Student: The target is a helix-turn-helix domain containing protein from Phaeodactylibacter sp.

Target sequence: MRKAHVQLAIRDKTELKALISKGSLGTRAMKRAIALLELGQGKAYKEVAAKLGISSVTISAWADKYEEVGLALLKDKPRPGRPPIITGGQREKIVALAGSDPPEGHEKWSLRLLAEKAISLGYVDSISHQYINQILKESEIQLY

Starting minibinder: SSSEEKERAFERAYRRMMRNLRALMKEEGGDEDDENNKQFIKFAEEFFKRLMKEFREAAEEAEQ

Predicted structure:
């Protein structure tokens, strides 16, 4: 039937439900969170994997990783459109860049132009225009 | 607060969660016509409904 139970700590179960409901997770982290909750209810690994569109090997690896590191398994590498974690110093440089004159040939900053420039200037290794938008909104800056 | 008010709030939360998930998958380059993505969306609908039902029931229990 099942290889092994995933035994979710009560605090982890509550946190997973909160993370899912807040919508703060990327798609892959969302799948991992749902998988853990489903397996913690005793559902079959193969059935949950099929519903999530992943292999049984993958879901077993996620369960093993949870036993090893807990909810830290939800951390993911940056993907296109997903913001990286940046420091307060990097954030301040992006805000300052948005307040400066746009490059030659452009009358205004766009979110994509700002992201490209932040990378080319070495402020960050990568950043999405979506995360640039979030930074600017948190700093109450309007590009247009 | 009334039970009906909580029911409407959890229904709104469910709809928001589904809208956000569809938008996130589109932004990450997901094809909504892909069969694996369609199956995940259907499964997420069932999962979110169960989760909202659990939250509603817990809120009702805390009121007693």
């Amino acid at each position: 039937m099942r290889k092994a139970h995933v035994q979710l700590a009560i605090r982890d179960k509550t946190e997973l439900k909160a993370l899912i409901s807040k919508g703060s997770l990327g798609t892959r982290a969302m799948k991992r969170a749902i998988a853990l909750l489903e397996l913690g209810q005793g559902k079959a690994y193969k059935e949950v994997a099929a519903k999530l569109g992943i292999s049984s090997v993958t879901i077993s690896a996620w369960a093993d990783k949870y036993e090893e590191v807990g909810l830290a398994l939800l951390k993911d590498k940056p993907r296109p459109g997903r913001p990286p974690i940046i420091t307060g110093g990097q954030r301040e440089k992006i805000v300052a860049l948005a307040g400066s004159d746009p490059p030659e040939g452009h009358e205004k900053w766009s979110l994509r132009l700002l992201a490209e420039k932040a990378i080319s200037l070495g402020y960050v290794d990568s950043i999405s225009h979506q995360y640039i938008n979030q930074i600017l909104k948190e700093s109450e800056i309007q590009l247009y | 607060s009334s039970s009906e008010e909580k029911e409407r709030a959890f229904e709104r939360a469910y709809r928001r969660m589904m809208r956000n998930l569809r938008a996130l998958m589109k932004e990450e380059g997901g094809d909504e016509d892909d069969e694996n993505n369609k199956q995940f969306i259907k499964f997420a609908e069932e999962f979110f409904k169960r989760l909202m039902k659990e939250f509603r029931e817990a809120a009702e229990e805390a009121e007693q």

Tutor: All structures and binding effects here are predictions, so they may be mistaken.

Student: Following E28→D + Q39→F + F43→W, how does the binder compare with the starting design, our template?

Tutor: It is predicted to bind far worse. In the template, binder E28 hydrogen-bonds to target T27, binder Q39 to the backbone of target A50, and binder F43 rests against target I34, E38, K51 and L52. The variant cannot be placed reliably, so lost bonds and crowding are only possible causes.

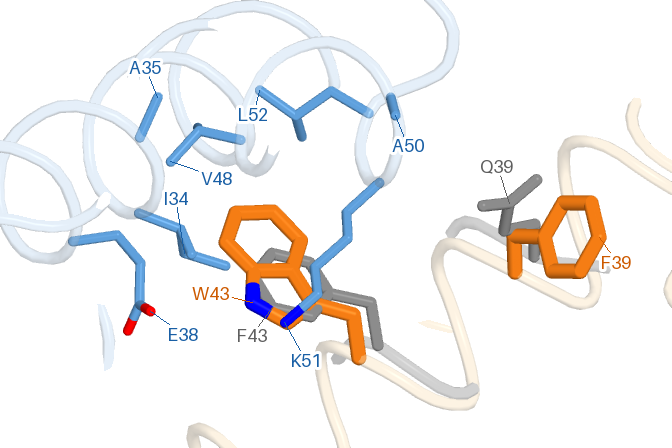
Binder F43→W and Q39→F near target I34, E38, A50, K51 and L52, with old side chains gray, new ones orange and target residues blue. In every panel, a dashed line is a polar contact in that particular model; the text follows the consensus of the predictions, so the two can differ.

Student: Is R16→K + E27→Y + E54→K worse at binding than the template?

Tutor: Yes, far worse in the prediction, with no dependable pose. Binder R16 and E27 make little or no contact, but E54 forms a salt bridge with target K17. Reversing that charge plausibly turns attraction into repulsion.

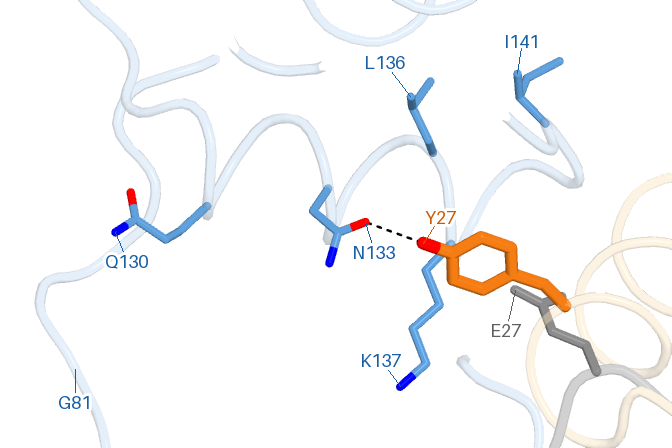
Binder E27→Y with target Q130, N133 and K137.

Student: Is E28→S + L51→D + E54→W affinity-enhancing, affinity-reducing or affinity-neutral?

Tutor: Strongly affinity-reducing, as modelled, and the binder's placement is uncertain. Binder L51 lies against target K17 and I20, where a charged aspartate may be costly to bury. Both replaced glutamates also make polar contacts in the template.

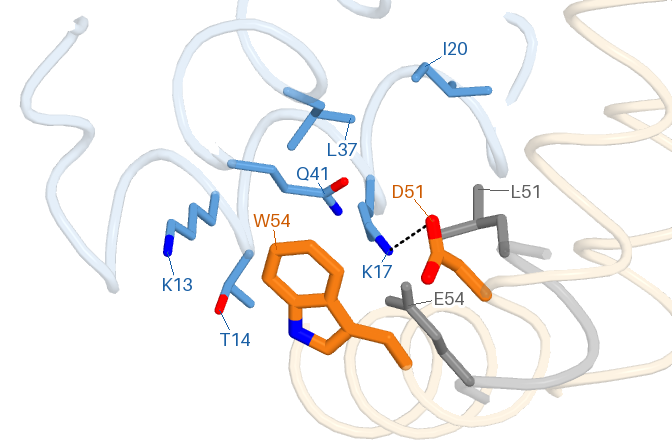
Binder E54→W and L51→D near target K17, I20 and L37.

Student: Does M17→I + E28→K + E54→Q show enhanced affinity over the template?

Tutor: No, predicted affinity is greatly diminished, and no clear pose emerges. Binder M17 normally touches target I20 and S21, which branched isoleucine may fit poorly. Neutral glutamine also cannot keep the salt bridge to target K17.

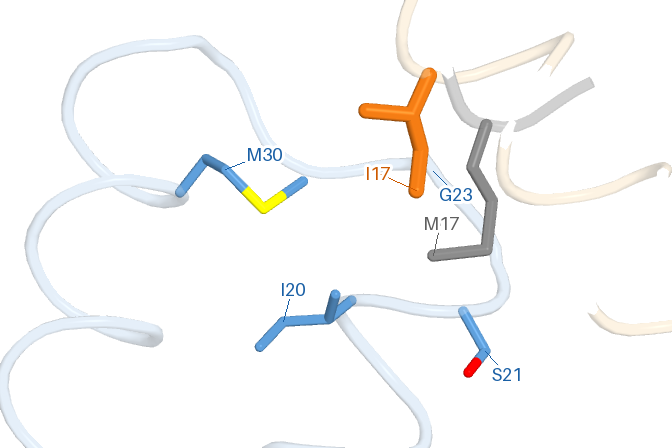
Binder M17→I near target I20, S21 and G23.

Student: Might E28→L + F40→L be expected to bind more poorly?

Tutor: Yes, much poorer binding is expected. Leucine's side chain cannot hydrogen-bond to target T27, and it offers less surface than binder F40 does to target K31 and L52. Either loss could matter, but there is no trustworthy pose to check.

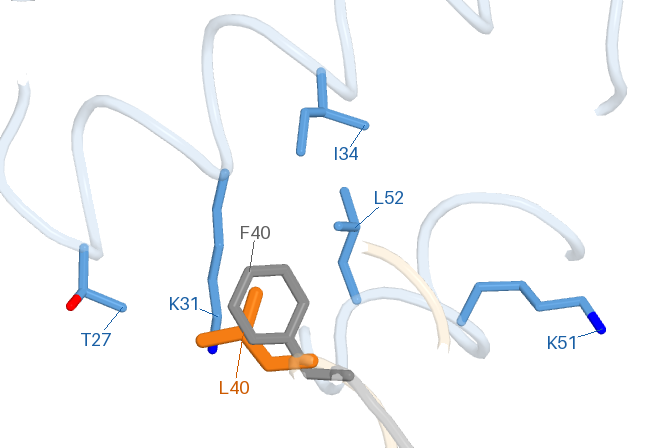
Binder F40→L, overlaid on the template's pose, near target T27, K31 and L52.

Student: How does R16→M + E28→D + R50→P compare with the template?

Tutor: It should bind far worse, and its position is unresolved. Binder R50 forms a salt bridge with target E38. Proline removes that charge and may also distort the binder's second helix.

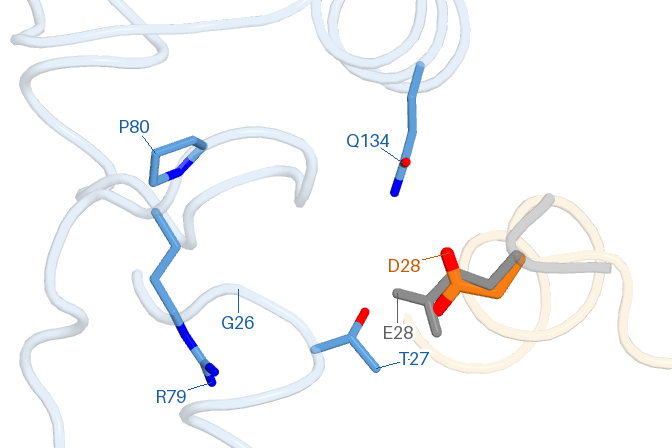
Binder E28→D near target G26 and T27.

Student: Is E27→Y + Q39→W worse at binding than the template?

Tutor: Yes, it is predicted to be worse. Binder position 27 has no lasting contact either way. Binder W39 only grazes target K51, the bond to the target's A50 backbone disappears, and the pose shifts. That suggests position 39 is responsible, without proving it.

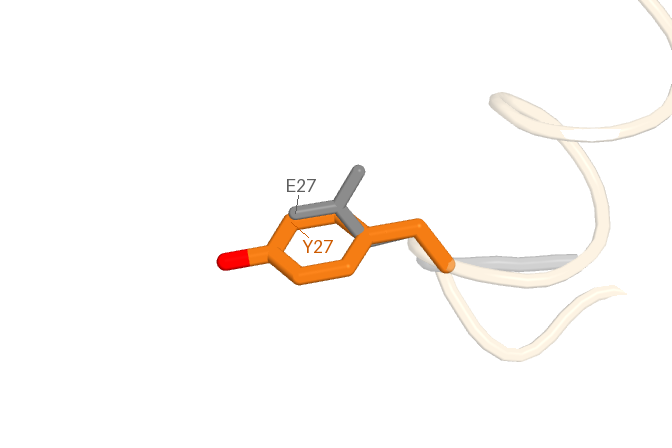
Binder E27→Y, with the template overlaid on the new pose and no target residue close enough to draw.

Student: How would you categorise A13→R + F43→H?

Tutor: Affinity-enhancing in the prediction, so it becomes the template. Binder H43 gives up contact with target I34 but stays against E38, K51 and L52, adding a hydrogen bond to E38. A polar ring may suit this partly charged patch. Binder R13 brushes target S21 and K22, unlike alanine, and binder M25 now meets target T27. Neither replacement can take sole credit.

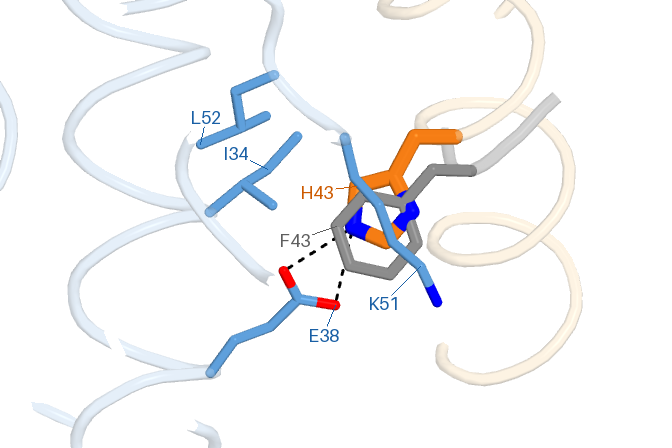
Binder F43→H near target I34, E38, K51 and L52.

Student: Does R13→K + L24→S + E45→D show enhanced affinity over this template?

Tutor: Yes, computed affinity is enhanced, and all three replacements carry forward. Binder K13 settles against target S21, binder S24 skims target L25, G26 and T27 as leucine does, and binder position 45 still lacks a steady contact. Elsewhere, binder L21 and F40 gain contact with target M30, while binder E28 replaces M25 in packing against target T27. The gain may come from this rearrangement.

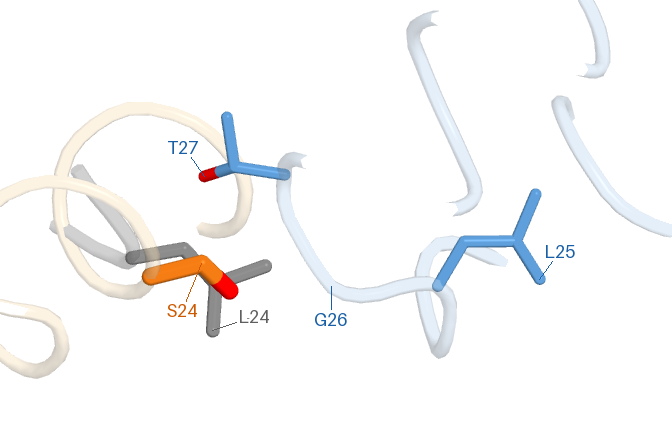
Binder L24→S near target L25, G26 and T27.

Student: Might K13→R + M17→I + E28→D bind more poorly?

Tutor: Yes, far poorer binding is expected. Binder I17 touches target S21 and G23 but loses I20, and binder D28 loses glutamate's hydrogen bonds to target T27. New bonds, from binder R13 to target S21 and from binder L21 and S24 to target T27, apparently cannot compensate.

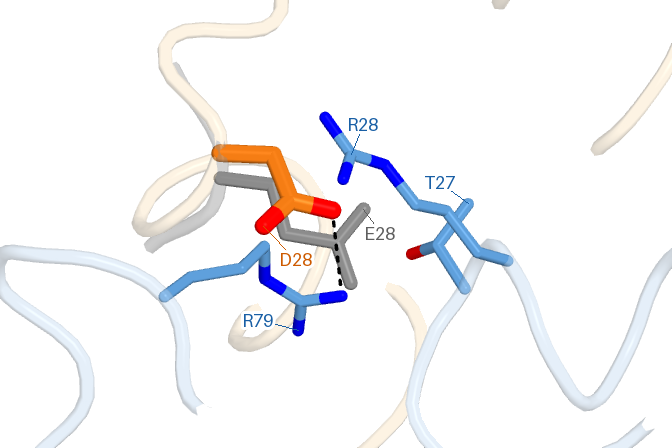
Binder E28→D near target T27 and R28, with the template overlaid on the new pose.

Student: Following L21→F + E28→R + M52→Y, how does binding compare?

Tutor: It is predicted to be far worse, with no settled pose. Binder L21 sits against target M30, and binder M52 just reaches target S21, so rings might crowd either spot. Arginine may also disrupt the bonds to target T27.

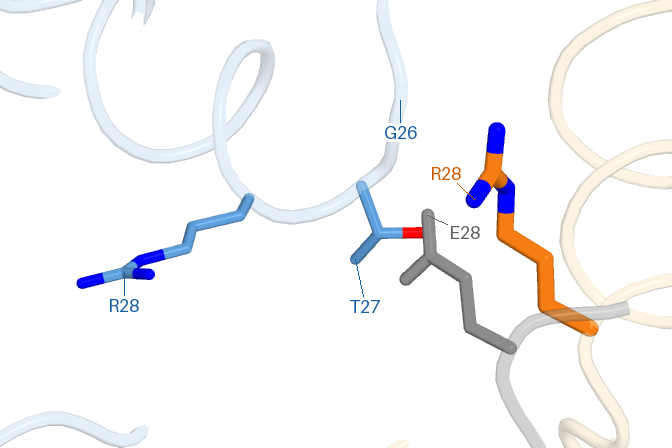
Binder E28→R near target G26, T27 and R28.

Student: Is L21→K + E28→M + L51→F worse at binding than the template?

Tutor: Yes, far worse as modelled, and its contacts are uncertain. Lysine would put a charge beside target M30, methionine cannot reproduce glutamate's bonds to target T27, and phenylalanine may be too bulky against target K17 and I20.

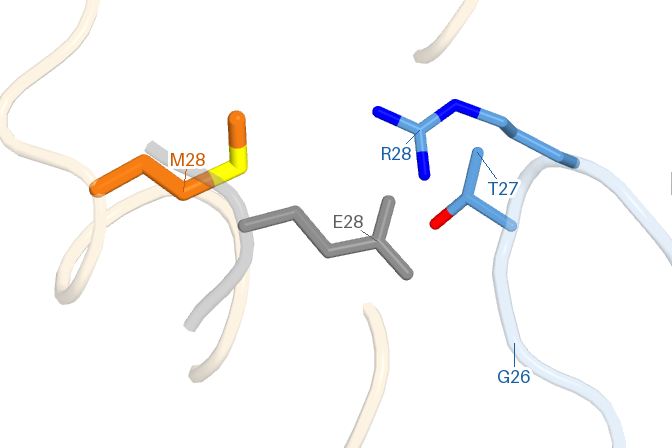
Binder E28→M, overlaid on the template's pose, near target G26, T27 and R28.

Student: Which category fits K13→R + E28→D?

Tutor: About affinity-neutral in the prediction, so the template stays. Binder D28 loses the bonds to target T27, but binder S24 and the M25 backbone form their own, perhaps compensating. Binder R13 trades packing for a bond to the target's S21 backbone. Adding M17→I to this pair gives the large predicted loss seen earlier, which suggests that methionine's reach to target I20 matters.

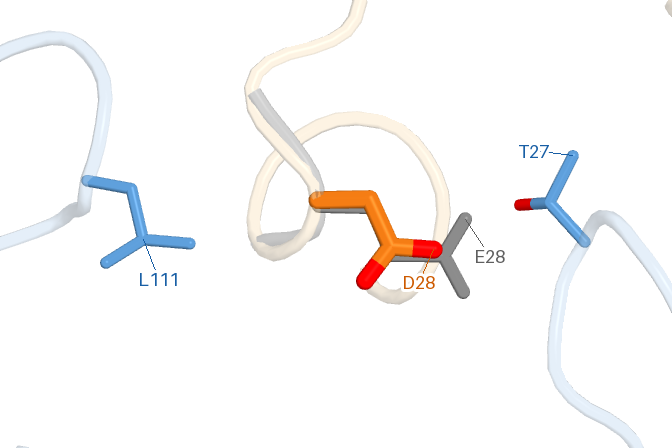
Binder E28→D near target T27, with the template overlaid on the new pose.

Student: Does N20→V + E28→W + F47→W show enhanced affinity?

Tutor: No, predicted affinity falls sharply, and no reliable complex emerges. Binder N20 bonds to the backbone of target G23, which valine's side chain cannot do. Binder F47 nestles among target I20, I34, L37 and E38, and tryptophan may be too large there or beside target T27.

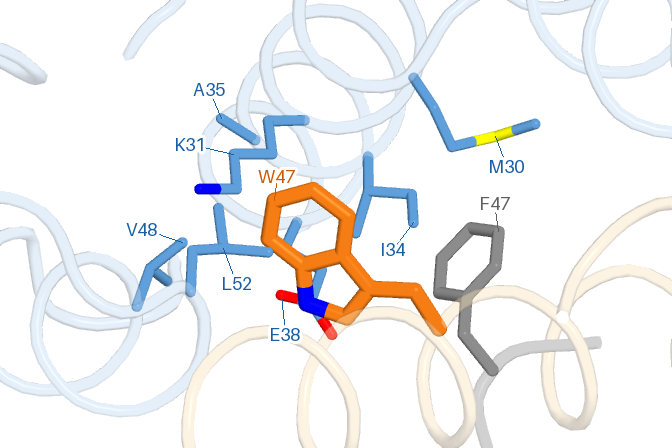
Binder F47→W, overlaid on the template's pose, near target M30, I34 and E38.

Student: Might K13→R + E28→D + G30→L be expected to bind more poorly?

Tutor: No, it is predicted to bind better and becomes the template. Binder R13 and D28 keep only faint contacts, binder S24 and M25 again bond to target T27, and binder F40 loses target M30. In the binder's loop, L30 now leans on target T27, where glycine has no steady contact. Since the other two replacements are about neutral together, G30→L earns the credit in this setting, probably through added packing.

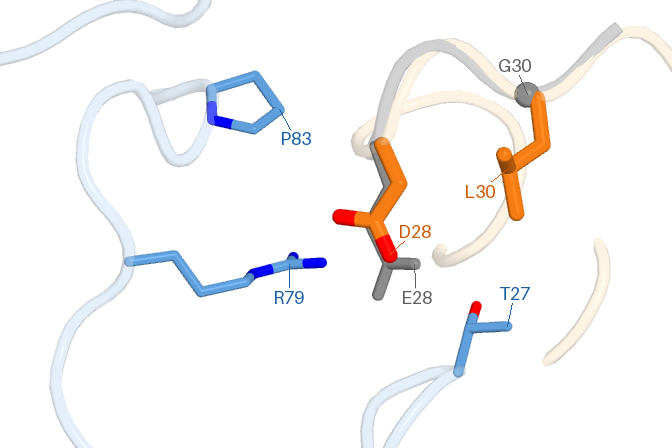
Binder E28→D and G30→L near target T27, R79 and P83, with the template overlaid on the new pose.

Student: Following D28→I + F40→D + F55→N, how does the binder compare?

Tutor: It is computed to bind far worse, without a credible pose. Binder F40 covers target T27, K31 and L52, and binder F55 covers target K17 and S21. Small polar side chains probably forfeit that packing.

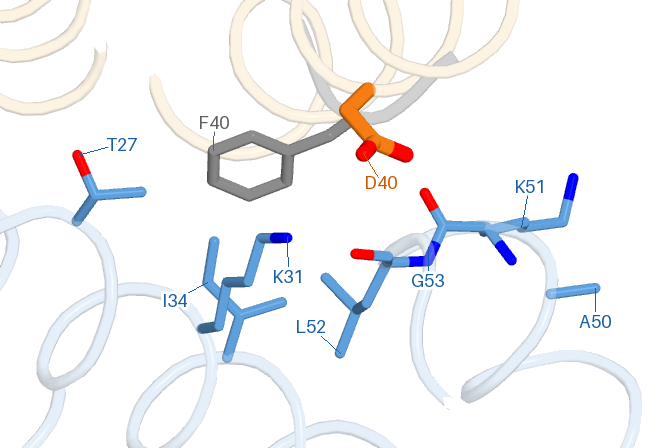
Binder F40→D, overlaid on the template's pose, near target T27, K31 and L52.

Student: Which design is best overall?

Tutor: The one with A13→R + L24→S + E28→D + G30→L + F43→H + E45→D. It is predicted to bind far better than the start, with a confidently modelled interface.

Its sequence: SSSEEKERAFERRYRRMMRNLRASMKEDGLDEDDENNKQFIKHADEFFKRLMKEFREAAEEAEQ

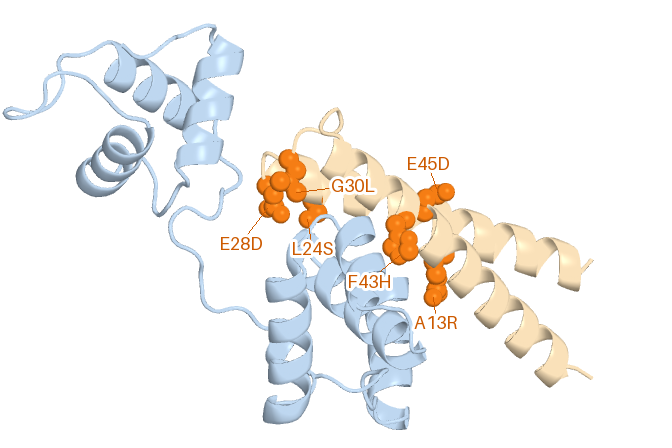
The whole final complex, target pale blue and binder pale orange, with side chains that differ from the start as orange spheres.

Student: What does this target want from a binder?

Tutor: The predictions favor a hydrophobic face, made of binder M17, L21, F40, F47, F48, L51 and F55, over the patch around target I20, M30, I34 and L52. Around it, they favor matched polar partners: binder H43 for target E38, binder E54 for target K17, and binder N20 for the target's G23 backbone. Target T27 is well served by hydrogen bonds from binder S24 and the M25 backbone, plus a leucine at binder position 30.

The clearest replacement to avoid is M17→I. Charges in the hydrophobic face, bulkier rings at its packed positions, proline in the second helix and loss of the acid at binder position 54 also look unfavorable, though each appears only alongside other replacements.